Stepwise mutation of a nanobody against a fumarylacetoacetase-like protein

The target is a fumarylacetoacetase-like C-terminal domain-containing protein from Bacillaceae. The site is formed mostly by strands and loops, where acidic side chains lie among nonpolar ones and exposed backbone. All structures and binding effects described here come from computation, and none is an experimental result.

Target sequence: MNVQLRLAGVRGMIEAEAAPQSGTVRWHGRMHRMEELEWAAPVGGAMYGVAWNDRLEWERCFERMHQPPYRKPPEGPVLYMKPANTINAHRRPVFLPPGVNELRAVPALGLVIGRTAARVQPGRALDYVDGYTIVNDFSIPHEQRYRPAVKEQARDGFAPVGPWIVPKREAPPLSALSVRVYVNGLLVQQAGAGRFRRPVEQWLADVTDFMTLYPGDVLFFGWPADAPLAAAGDVVRVEIEGVGVLENRLAREEGGEER

Starting nanobody: EVQLQESGGGLVQAGGSLRLSCAASGSISSFRGAGWYRQAPGKQREVVAVINNEDFTWYVDSVKGRFTISRDNAKNTVYLQMNSLKPEDTAVYYCNVRYRRRRRSVEWGKGTLVTVSS

Predicted starting complex, target first:
């Protein structure tokens, strides 16, 4: 399948032919083993996550949404950001800060915006999308509800994105997408697009009703219910069928203390 | 909280065997899983082998066929049988256990040194 990828130390986007089953990519007539490449994130724009789109999370939290301070469930889009310092790549480490024993790893589908999107119609929404990628949204586990959890969410490298962008014509129908998350080779989470409360096309329309998305921006949709926790030394692997595999090793920051 | 203590490390010749033990201060039958990790000098900690509460196991490729993880719930102990040891297996070995609880999911042992001489 044809993909768009970036490599560390190489300028520009590479158009390549990927063979995930054999673990290879080809460009300029040369075959490369994926495991021997030094990956870079294939995106560099703003990263927006859509909250409360996971039906299972919504159902488990429904009663709490009717309690103060919320008093009712959100009716419109609720977004959060992963700032530029959080962007990370396939097979790069994700570092646990001192005193942190585990991170939460939320798998997500990323829509990569291909042209300026403002007030888009749901039936035309995918016209503004170049393709799809995987996001692994890491955070320090927390219970904060009343303010943005920036210290927990916006640490360097906490938003790996990749391994590449699959053009939308190369991808399966979004309704058929499935995700599998492995920690150390063991399956710990399985989900799919059937858990989304709205189609991603509708979310793109809803978001662009009040803000403009620019080429290179990513709007991503996570499966936070049952998302795994991982510790230093773990390998976290997110597979989205027809899109790819995003893998990261967790490590301790230099000078970090044990527990 | 469970406390973990590793034992069975030491100096061994290449090609030799060691069995590591990880004794828990409480019942391990209630955990979601357990694992062995290692940290070589100047390297980051890495997973070696894991076992879940259904006895599914997973090994990093470099140790497949040589190492075996197991557990004994009656003794509250997790084991790592290490055969055909190589100098690159030299590291401090740590065990951990994983809880089902949301707030705290993992406890670590103190580590035991394994040195494999050529």
């Amino acid at each position: 399948m044809n993909v768009q990828l970036r490599l560390a130390g190489v300028r520009g986007m590479i158009e390549a032919e990927a063979a995930p089953q054999s673990g290879t990519v080809r460009w300029h007539g040369r075959m490369h083993r994926m495991e021997e490449l030094e990956w870079a994130a294939p995106v560099g724009g703003a990263m927006y996550g859509v909250a409360w789109n996971d039906r299972l999370e919504w159902e488990r939290c429904f009663e709490r949404m009717h309690q103060p301070p919320y008093r009712k469930p959100p009716e419109g889009p609720v977004l959060y950001m992963k700032p530029a310092n959080t962007i990370n790549a396939h097979r790069r480490p994700v570092f646990l800060p001192p005193g942190v024993n585990e991170l939460r790893a939320v798998p997500a589908l990323g829509l990569v915006i291909g042209r300026t999107a403002a007030r888009v119609q749901p039936g035309r929404a995918l016209d503004y999308v170049d393709g799809y990628t995987i996001v692994n949204d890491f955070s320090i586990p927390h219970e904060q509800r009343y303010r943005p959890a920036v210290k927990e969410q916006a640490r360097d490298g906490f938003a790996p994105v990749g391994p590449w962008i699959v053009p939308k014509r190369e991808a399966p129908p979004l309704s058929a997408l499935s995700v599998r998350v492995y920690v150390n080779g063991l399956l710990v989470q399985q989900a799919g697009a059937g858990r989304f409360r709205r189609p991603v096309e509708q979310w793109l329309a809803d978001v662009t009703d009040f803000m403009t998305l620019y080429p290179g921006d990513v709007l991503f949709f996570g499966w936070p219910a049952d998302a795994p926790l991982a510790a230093a030394g773990d390998v976290v692997r997110v597979e989205i069928e027809g899109v790819g595999v995003l893998e990261n090793r967790l490590a301790r920051e230099e000078g970090g203390e044990e527990r | 909280e469970v406390q973990l203590q590793e034992s069975g490390g030491g100096l061994v010749q290449a090609g030799g065997s060691l069995r590591l033990s990880c004794a828990a201060s409480g019942s391990i039958s209630s955990f979601r899983g357990a694992g062995w990790y290692r940290q070589a000098p100047g390297k980051q900690r890495e997973v070696v082998a894991v076992i879940n509460n259904e006895d599914f196991t997973w090994y990093v490729d470099s140790v497949k066929g040589r190492f075996t993880i197991s557990r004994d719930n009656a003794k509250n102990t997790v084991y790592l049988q290490m055969n055909s040891l190589k100098p690159e297996d030299t590291a401090v070995y740590y065990c951990n256990v994983r809880y089902r609880r949301r707030r705290r999911s993992v406890e670590w042992g103190k580590g035991t040194l394994v040195t494999v001489s050529s």

Residues are numbered sequentially along each chain, without an antibody scheme. At the start, the binder's framework supplies much of the interface: Tyr37 hydrogen-bonds to target Asn184 and Asp234, Val47 pairs its backbone with target Gly233, Gln44 rests on target Ala251, and Arg45 forms a salt bridge with target Glu258. The binder's CDR2 covers target residues 184 to 186, while its CDR3 reaches target Asp234 and Glu102.

The first design combines Trp58Tyr, Arg103Phe and Val106Thr. Binder Trp58, in CDR2, lies against target Asn184, Gly185 and Leu186. In CDR3, Arg103 has no steady partner, and Val106 grazes target Asn101, Glu102 and Ala231. The combination is computed to be strongly unfavorable against the start. No reliable pose emerges, so contacts cannot explain why.

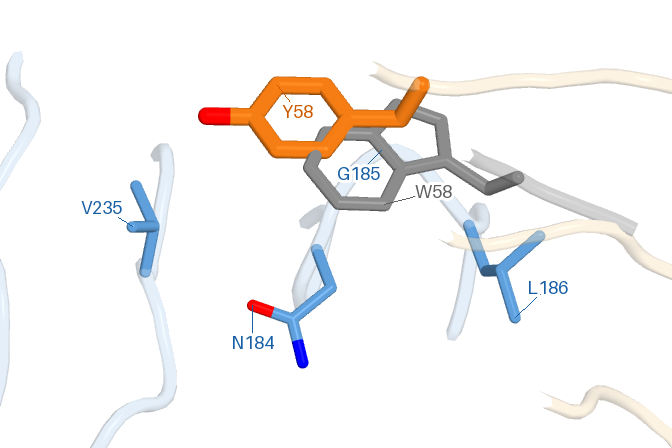
Trp58Tyr near target Asn184, Gly185, Leu186 and Val235, with the old side chain gray, the new one orange and target residues blue. Dashes in these pictures mark polar contacts in a single prediction; only those that persist from model to model count as bonds in the text.

Again from the start, Arg103Asn, Arg104Tyr and Ser105Ala alter CDR3. Binder Arg103 is unpartnered, Arg104 brushes target Asn101 and Glu102, and Ser105 hydrogen-bonds to that glutamate. These mutations are computed to be strongly unfavorable, leaving the binder's placement uncertain. Losing the serine hydroxyl and two positive charges near an acidic residue may contribute.

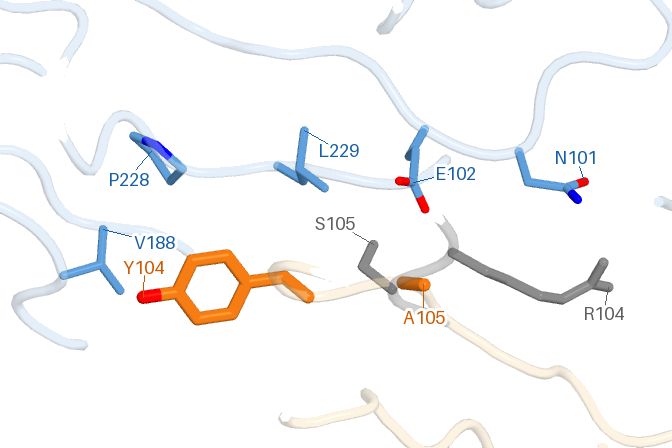
Arg104Tyr and Ser105Ala near target Asn101, Glu102 and Leu229.

The next design pairs Trp58Tyr with Arg103Phe, changing the ring over target residues 184 to 186 and the unpartnered arginine. It is computed to be favorable and becomes the current lead. Tyr58 keeps the tryptophan's contacts, while Phe103 settles against target Pro141, His142 and Glu143. Proline and histidine offer good surfaces for an aromatic ring, which may explain the gain, although neither mutation is tested alone. Only Val106Thr separates this design from the first, so that mutation appears harmful in this setting.

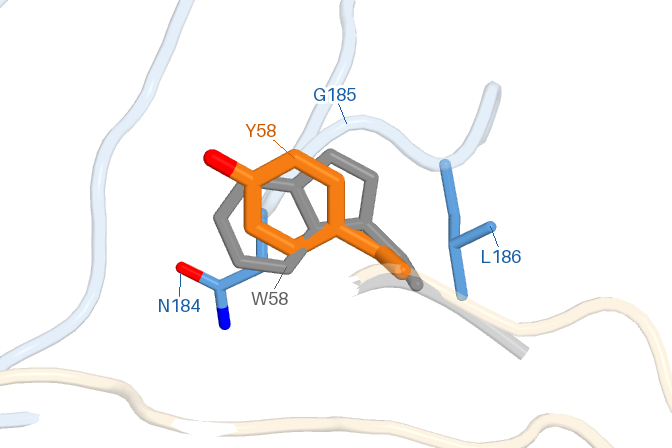
Trp58Tyr beside target Asn184, Gly185 and Leu186.

Val50Ile, Asn52Lys and Tyr58Arg then alter CDR2. Binder Val50 contacts target Asn184 and Leu186, Asn52 just reaches that leucine, and Tyr58 covers target residues 184 to 186. The result is computed to be strongly unfavorable, with no dependable pose. Added bulk and two positive charges plausibly fit poorly around the leucine.

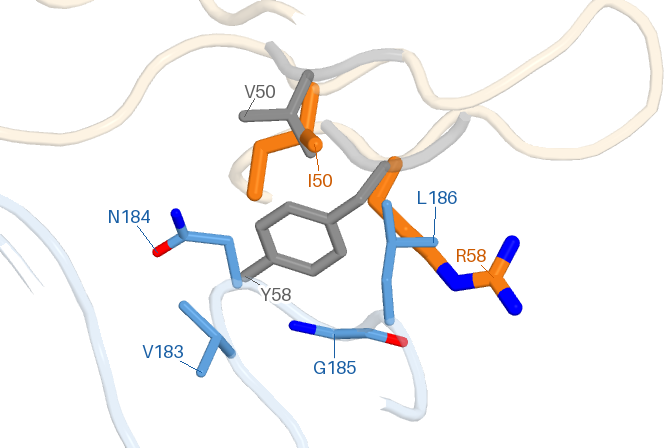
Tyr58Arg and Val50Ile near target Val183, Asn184, Gly185 and Leu186.

Asn52Ala and Phe56Leu shrink two CDR2 side chains that only skim target Leu186. Relative to the current lead, the pair is computed to be strongly unfavorable. The binder cannot be placed with confidence, an effect that such light contacts do not explain.

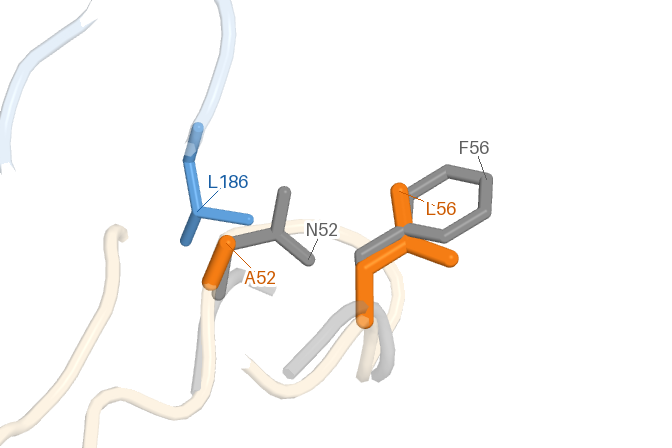
Phe56Leu and Asn52Ala near target Leu186.

Phe31Ile, Ser105Asp and Val106Thr come next. Binder Phe31, in CDR1, has no steady partner, while Ser105 and Val106 both engage target Glu102. This design is computed to be highly unfavorable. The binder adopts a different pose, with Ile31 and Asp105 unpartnered and Thr106 against target Leu186. Repulsion between the new aspartate and the target glutamate is one possible cause.

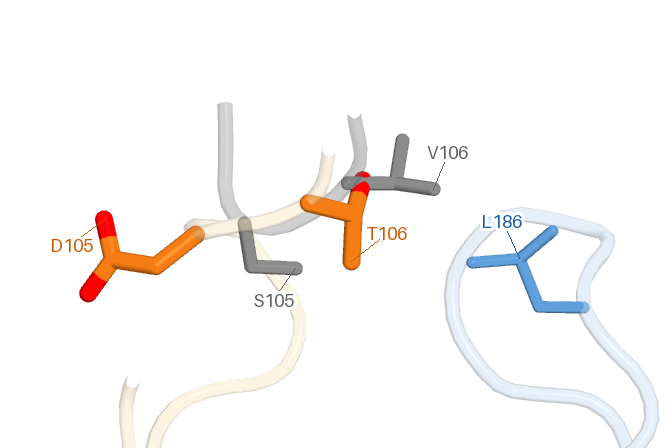
Val106Thr and Ser105Asp, shown with target Leu186.

Phe56Met, alone, replaces the CDR2 ring at the edge of target Leu186. This mutation is computed to be favorable and joins the current lead. Met56 touches the leucine just as lightly. Its flexible chain may be easier to accommodate, but the contacts reveal no clear cause.

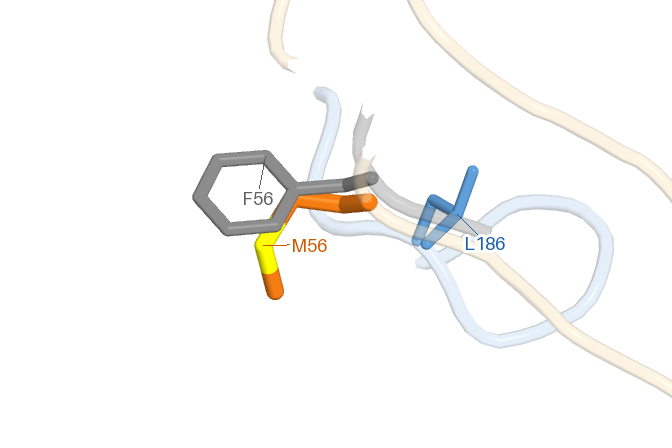
Phe56Met beside target Leu186.

Ser105Val changes only the CDR3 serine that hydrogen-bonds to target Glu102. The swap is computed to be strongly unfavorable. Valine merely grazes target Leu229, binder Phe103 loses target Pro141, and binder Arg45 comes near the like charge of target Arg252. The serine's hydroxyl, which valine lacks, probably helps hold the loop in place.

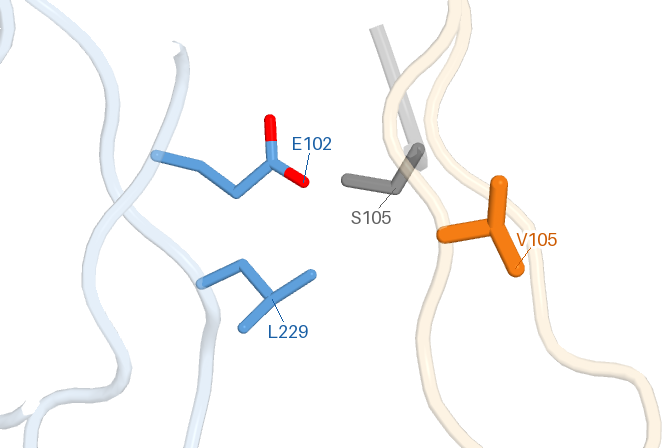
Ser105Val near target Glu102 and Leu229.

Another design combines Val50Ala, Arg104Lys and Val106Thr. Binder Val50 rests on target Asn184 and Leu186, Arg104 brushes target Glu102 and Arg259, and Val106 lies against that glutamate. Together the mutations are computed to be favorable, and all three enter the current lead. Ala50 and Lys104 touch the target only lightly, but Thr106 hydrogen-bonds to target Glu102 through both backbone and side chain. Binder Tyr37 gains packing against target Asp234, and Arg45 bonds to the backbone of target Ala232. The smaller alanine may let the framework sit closer. Since Val106Thr appeared harmful earlier, any benefit from its hydroxyl seems to depend on the surrounding sequence.

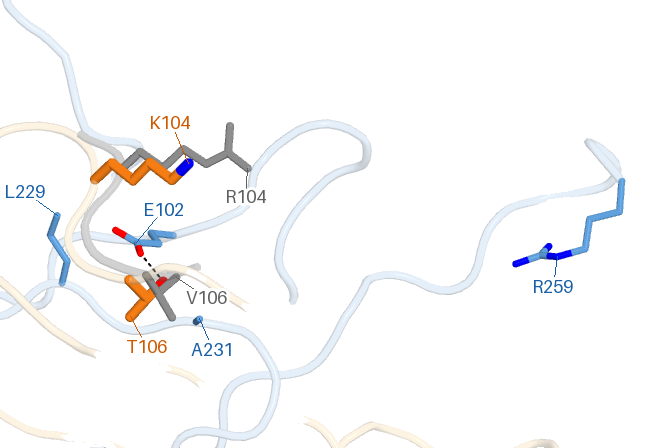
Val106Thr and Arg104Lys near target Glu102, Leu229, Ala231 and Arg259.

Tyr58Asn puts a small amide in place of the CDR2 ring over target residues 184 to 186. It is computed to be highly unfavorable. Asn58 hydrogen-bonds to the backbone of target Gly185, but the pose shifts and binder Tyr37 loses its bond to target Asp234 and its packing against target Gly233. One polar contact apparently cannot replace a broad, flat ring on this glycine-centered surface.

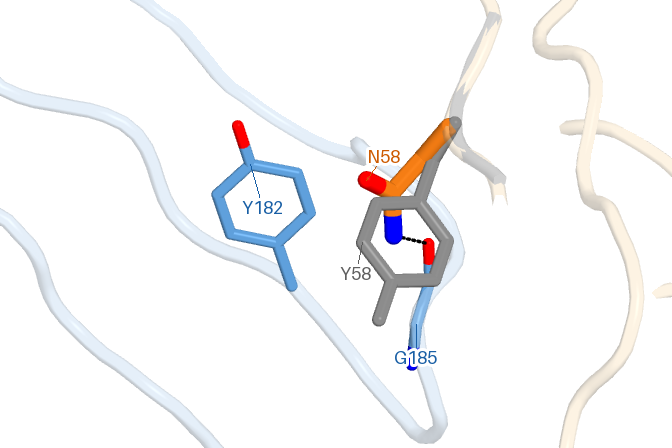
Tyr58Asn near target Tyr182 and Gly185.

Arg100Gly, Arg102Ser and Phe103Gly shorten three CDR3 side chains. Binder Arg100 forms a salt bridge with target Asp226, Arg102 makes a backbone hydrogen bond with target Arg104 while lying near target Arg64, and Phe103 covers target residues 141 to 143. The set is computed to be strongly unfavorable. Neither glycine has a steady partner, Ser102 only skims target Asp226, and binder Ser105 lets go of target Glu102. Lost contacts and a floppier loop likely outweigh any relief of charge repulsion.

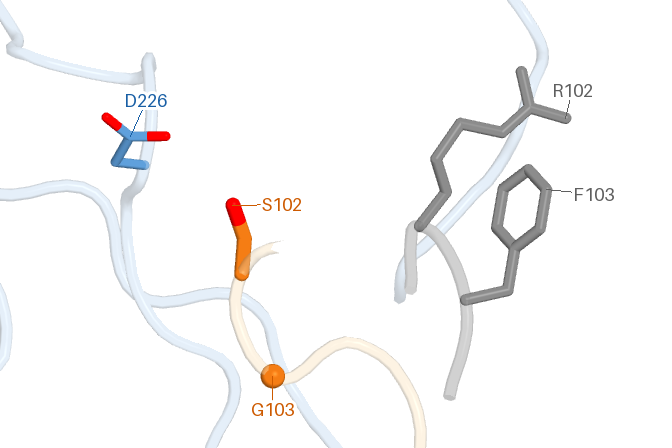
Arg102Ser and Phe103Gly, shown with target Asp226.

Lys104Arg restores the starting residue where the binder's lysine lightly touches target Glu102 and Leu229. Although the charge is unchanged, the mutation is computed to be strongly unfavorable. The arginine finds no steady partner, binder Phe103 loses target Pro141, and Arg45 loses its bond to target Ala232, though binder Trp108 gains contact with target Glu258. The effect seems indirect, perhaps arising from the loop's shape.

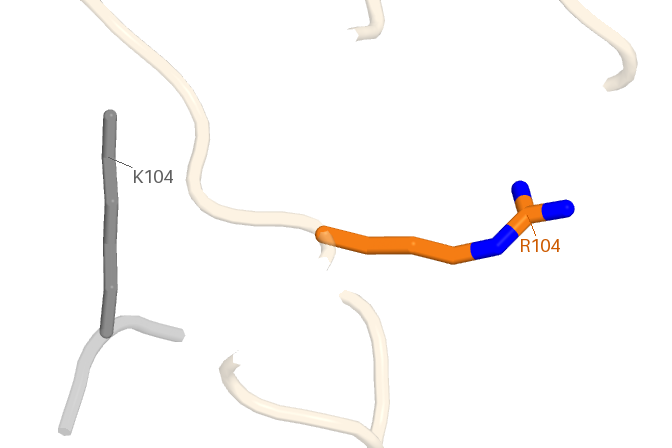
Lys104Arg, with no target residue close enough to be drawn.

Thr57Ala, Tyr58Arg and Thr106Asn span CDR2 and CDR3. Binder Thr57 grazes target Leu186, Tyr58 covers target residues 184 to 186, and Thr106 bonds to target Glu102. Against the current lead, this design is computed to be highly unfavorable, and its pose is uncertain. Loss of the ring at position 58 is a plausible cause, though it is not isolated here.

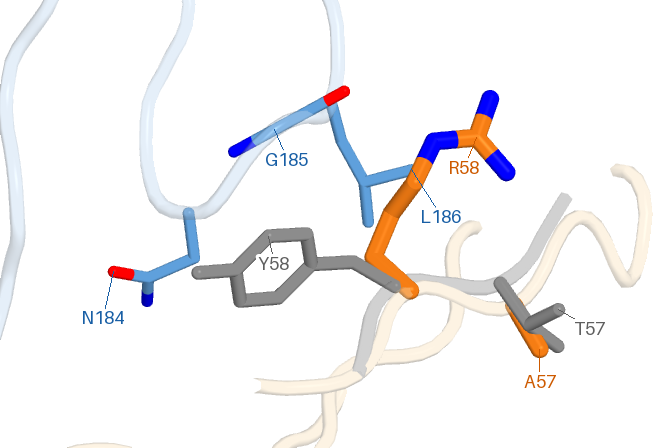
Tyr58Arg and Thr57Ala near target Asn184, Gly185 and Leu186.

Tyr58Ile and Ser105Phe put nonpolar side chains in place of the tyrosine over target residues 184 to 186 and the serine that bonds to target Glu102 and rests on target Leu229. The pair is computed to be strongly unfavorable, with no trustworthy pose. Branched isoleucine may be a poor substitute for a flat ring, and phenylalanine lacks the serine's hydroxyl.

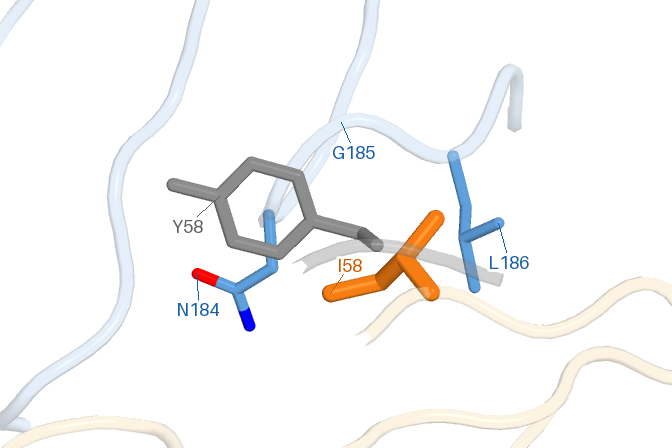
Tyr58Ile near target Asn184, Gly185 and Leu186.

The best design overall carries Val50Ala, Phe56Met, Trp58Tyr, Arg103Phe, Arg104Lys and Val106Thr. It is computed to be far more favorable than the start, and its interface is predicted with confidence.

Final nanobody: EVQLQESGGGLVQAGGSLRLSCAASGSISSFRGAGWYRQAPGKQREVVAAINNEDMTYYVDSVKGRFTISRDNAKNTVYLQMNSLKPEDTAVYYCNVRYRRRFKSTEWGKGTLVTVSS

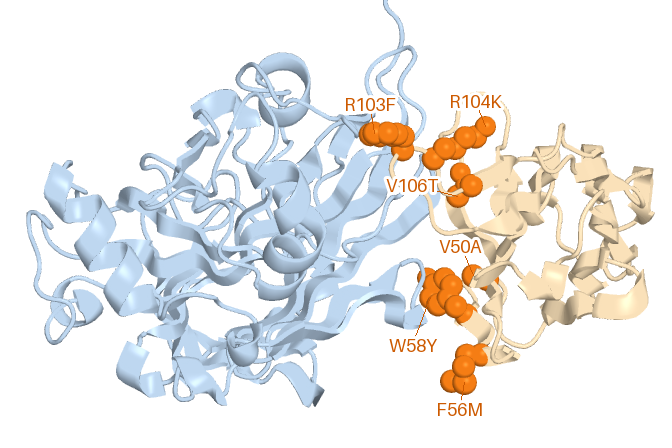
The final complex, with the target pale blue, the binder pale orange and the side chains that differ from the start as orange spheres.

The predictions favor a binder that uses its framework alongside its loops. Binder Tyr37, Gln44, Arg45 and Val47 meet target Asn184, residues 232 to 234, Ala251 and Arg252, while binder Arg98 and Arg100 pair with target Asp234 and Asp226. None of these binder positions is tested alone. Aromatic rings are favored at binder position 58, over target residues 184 to 186, and at 103, against target residues 141 to 143. Target Glu102 is best met by the small hydroxyl side chains of binder Ser105 and Thr106, the latter in company with Ala50, Met56 and Lys104. The predictions disfavor designs with a nonaromatic residue at binder position 58, a nonpolar or acidic one at 105, a return to arginine at 104, or glycines in place of the CDR3 side chains that reach the target.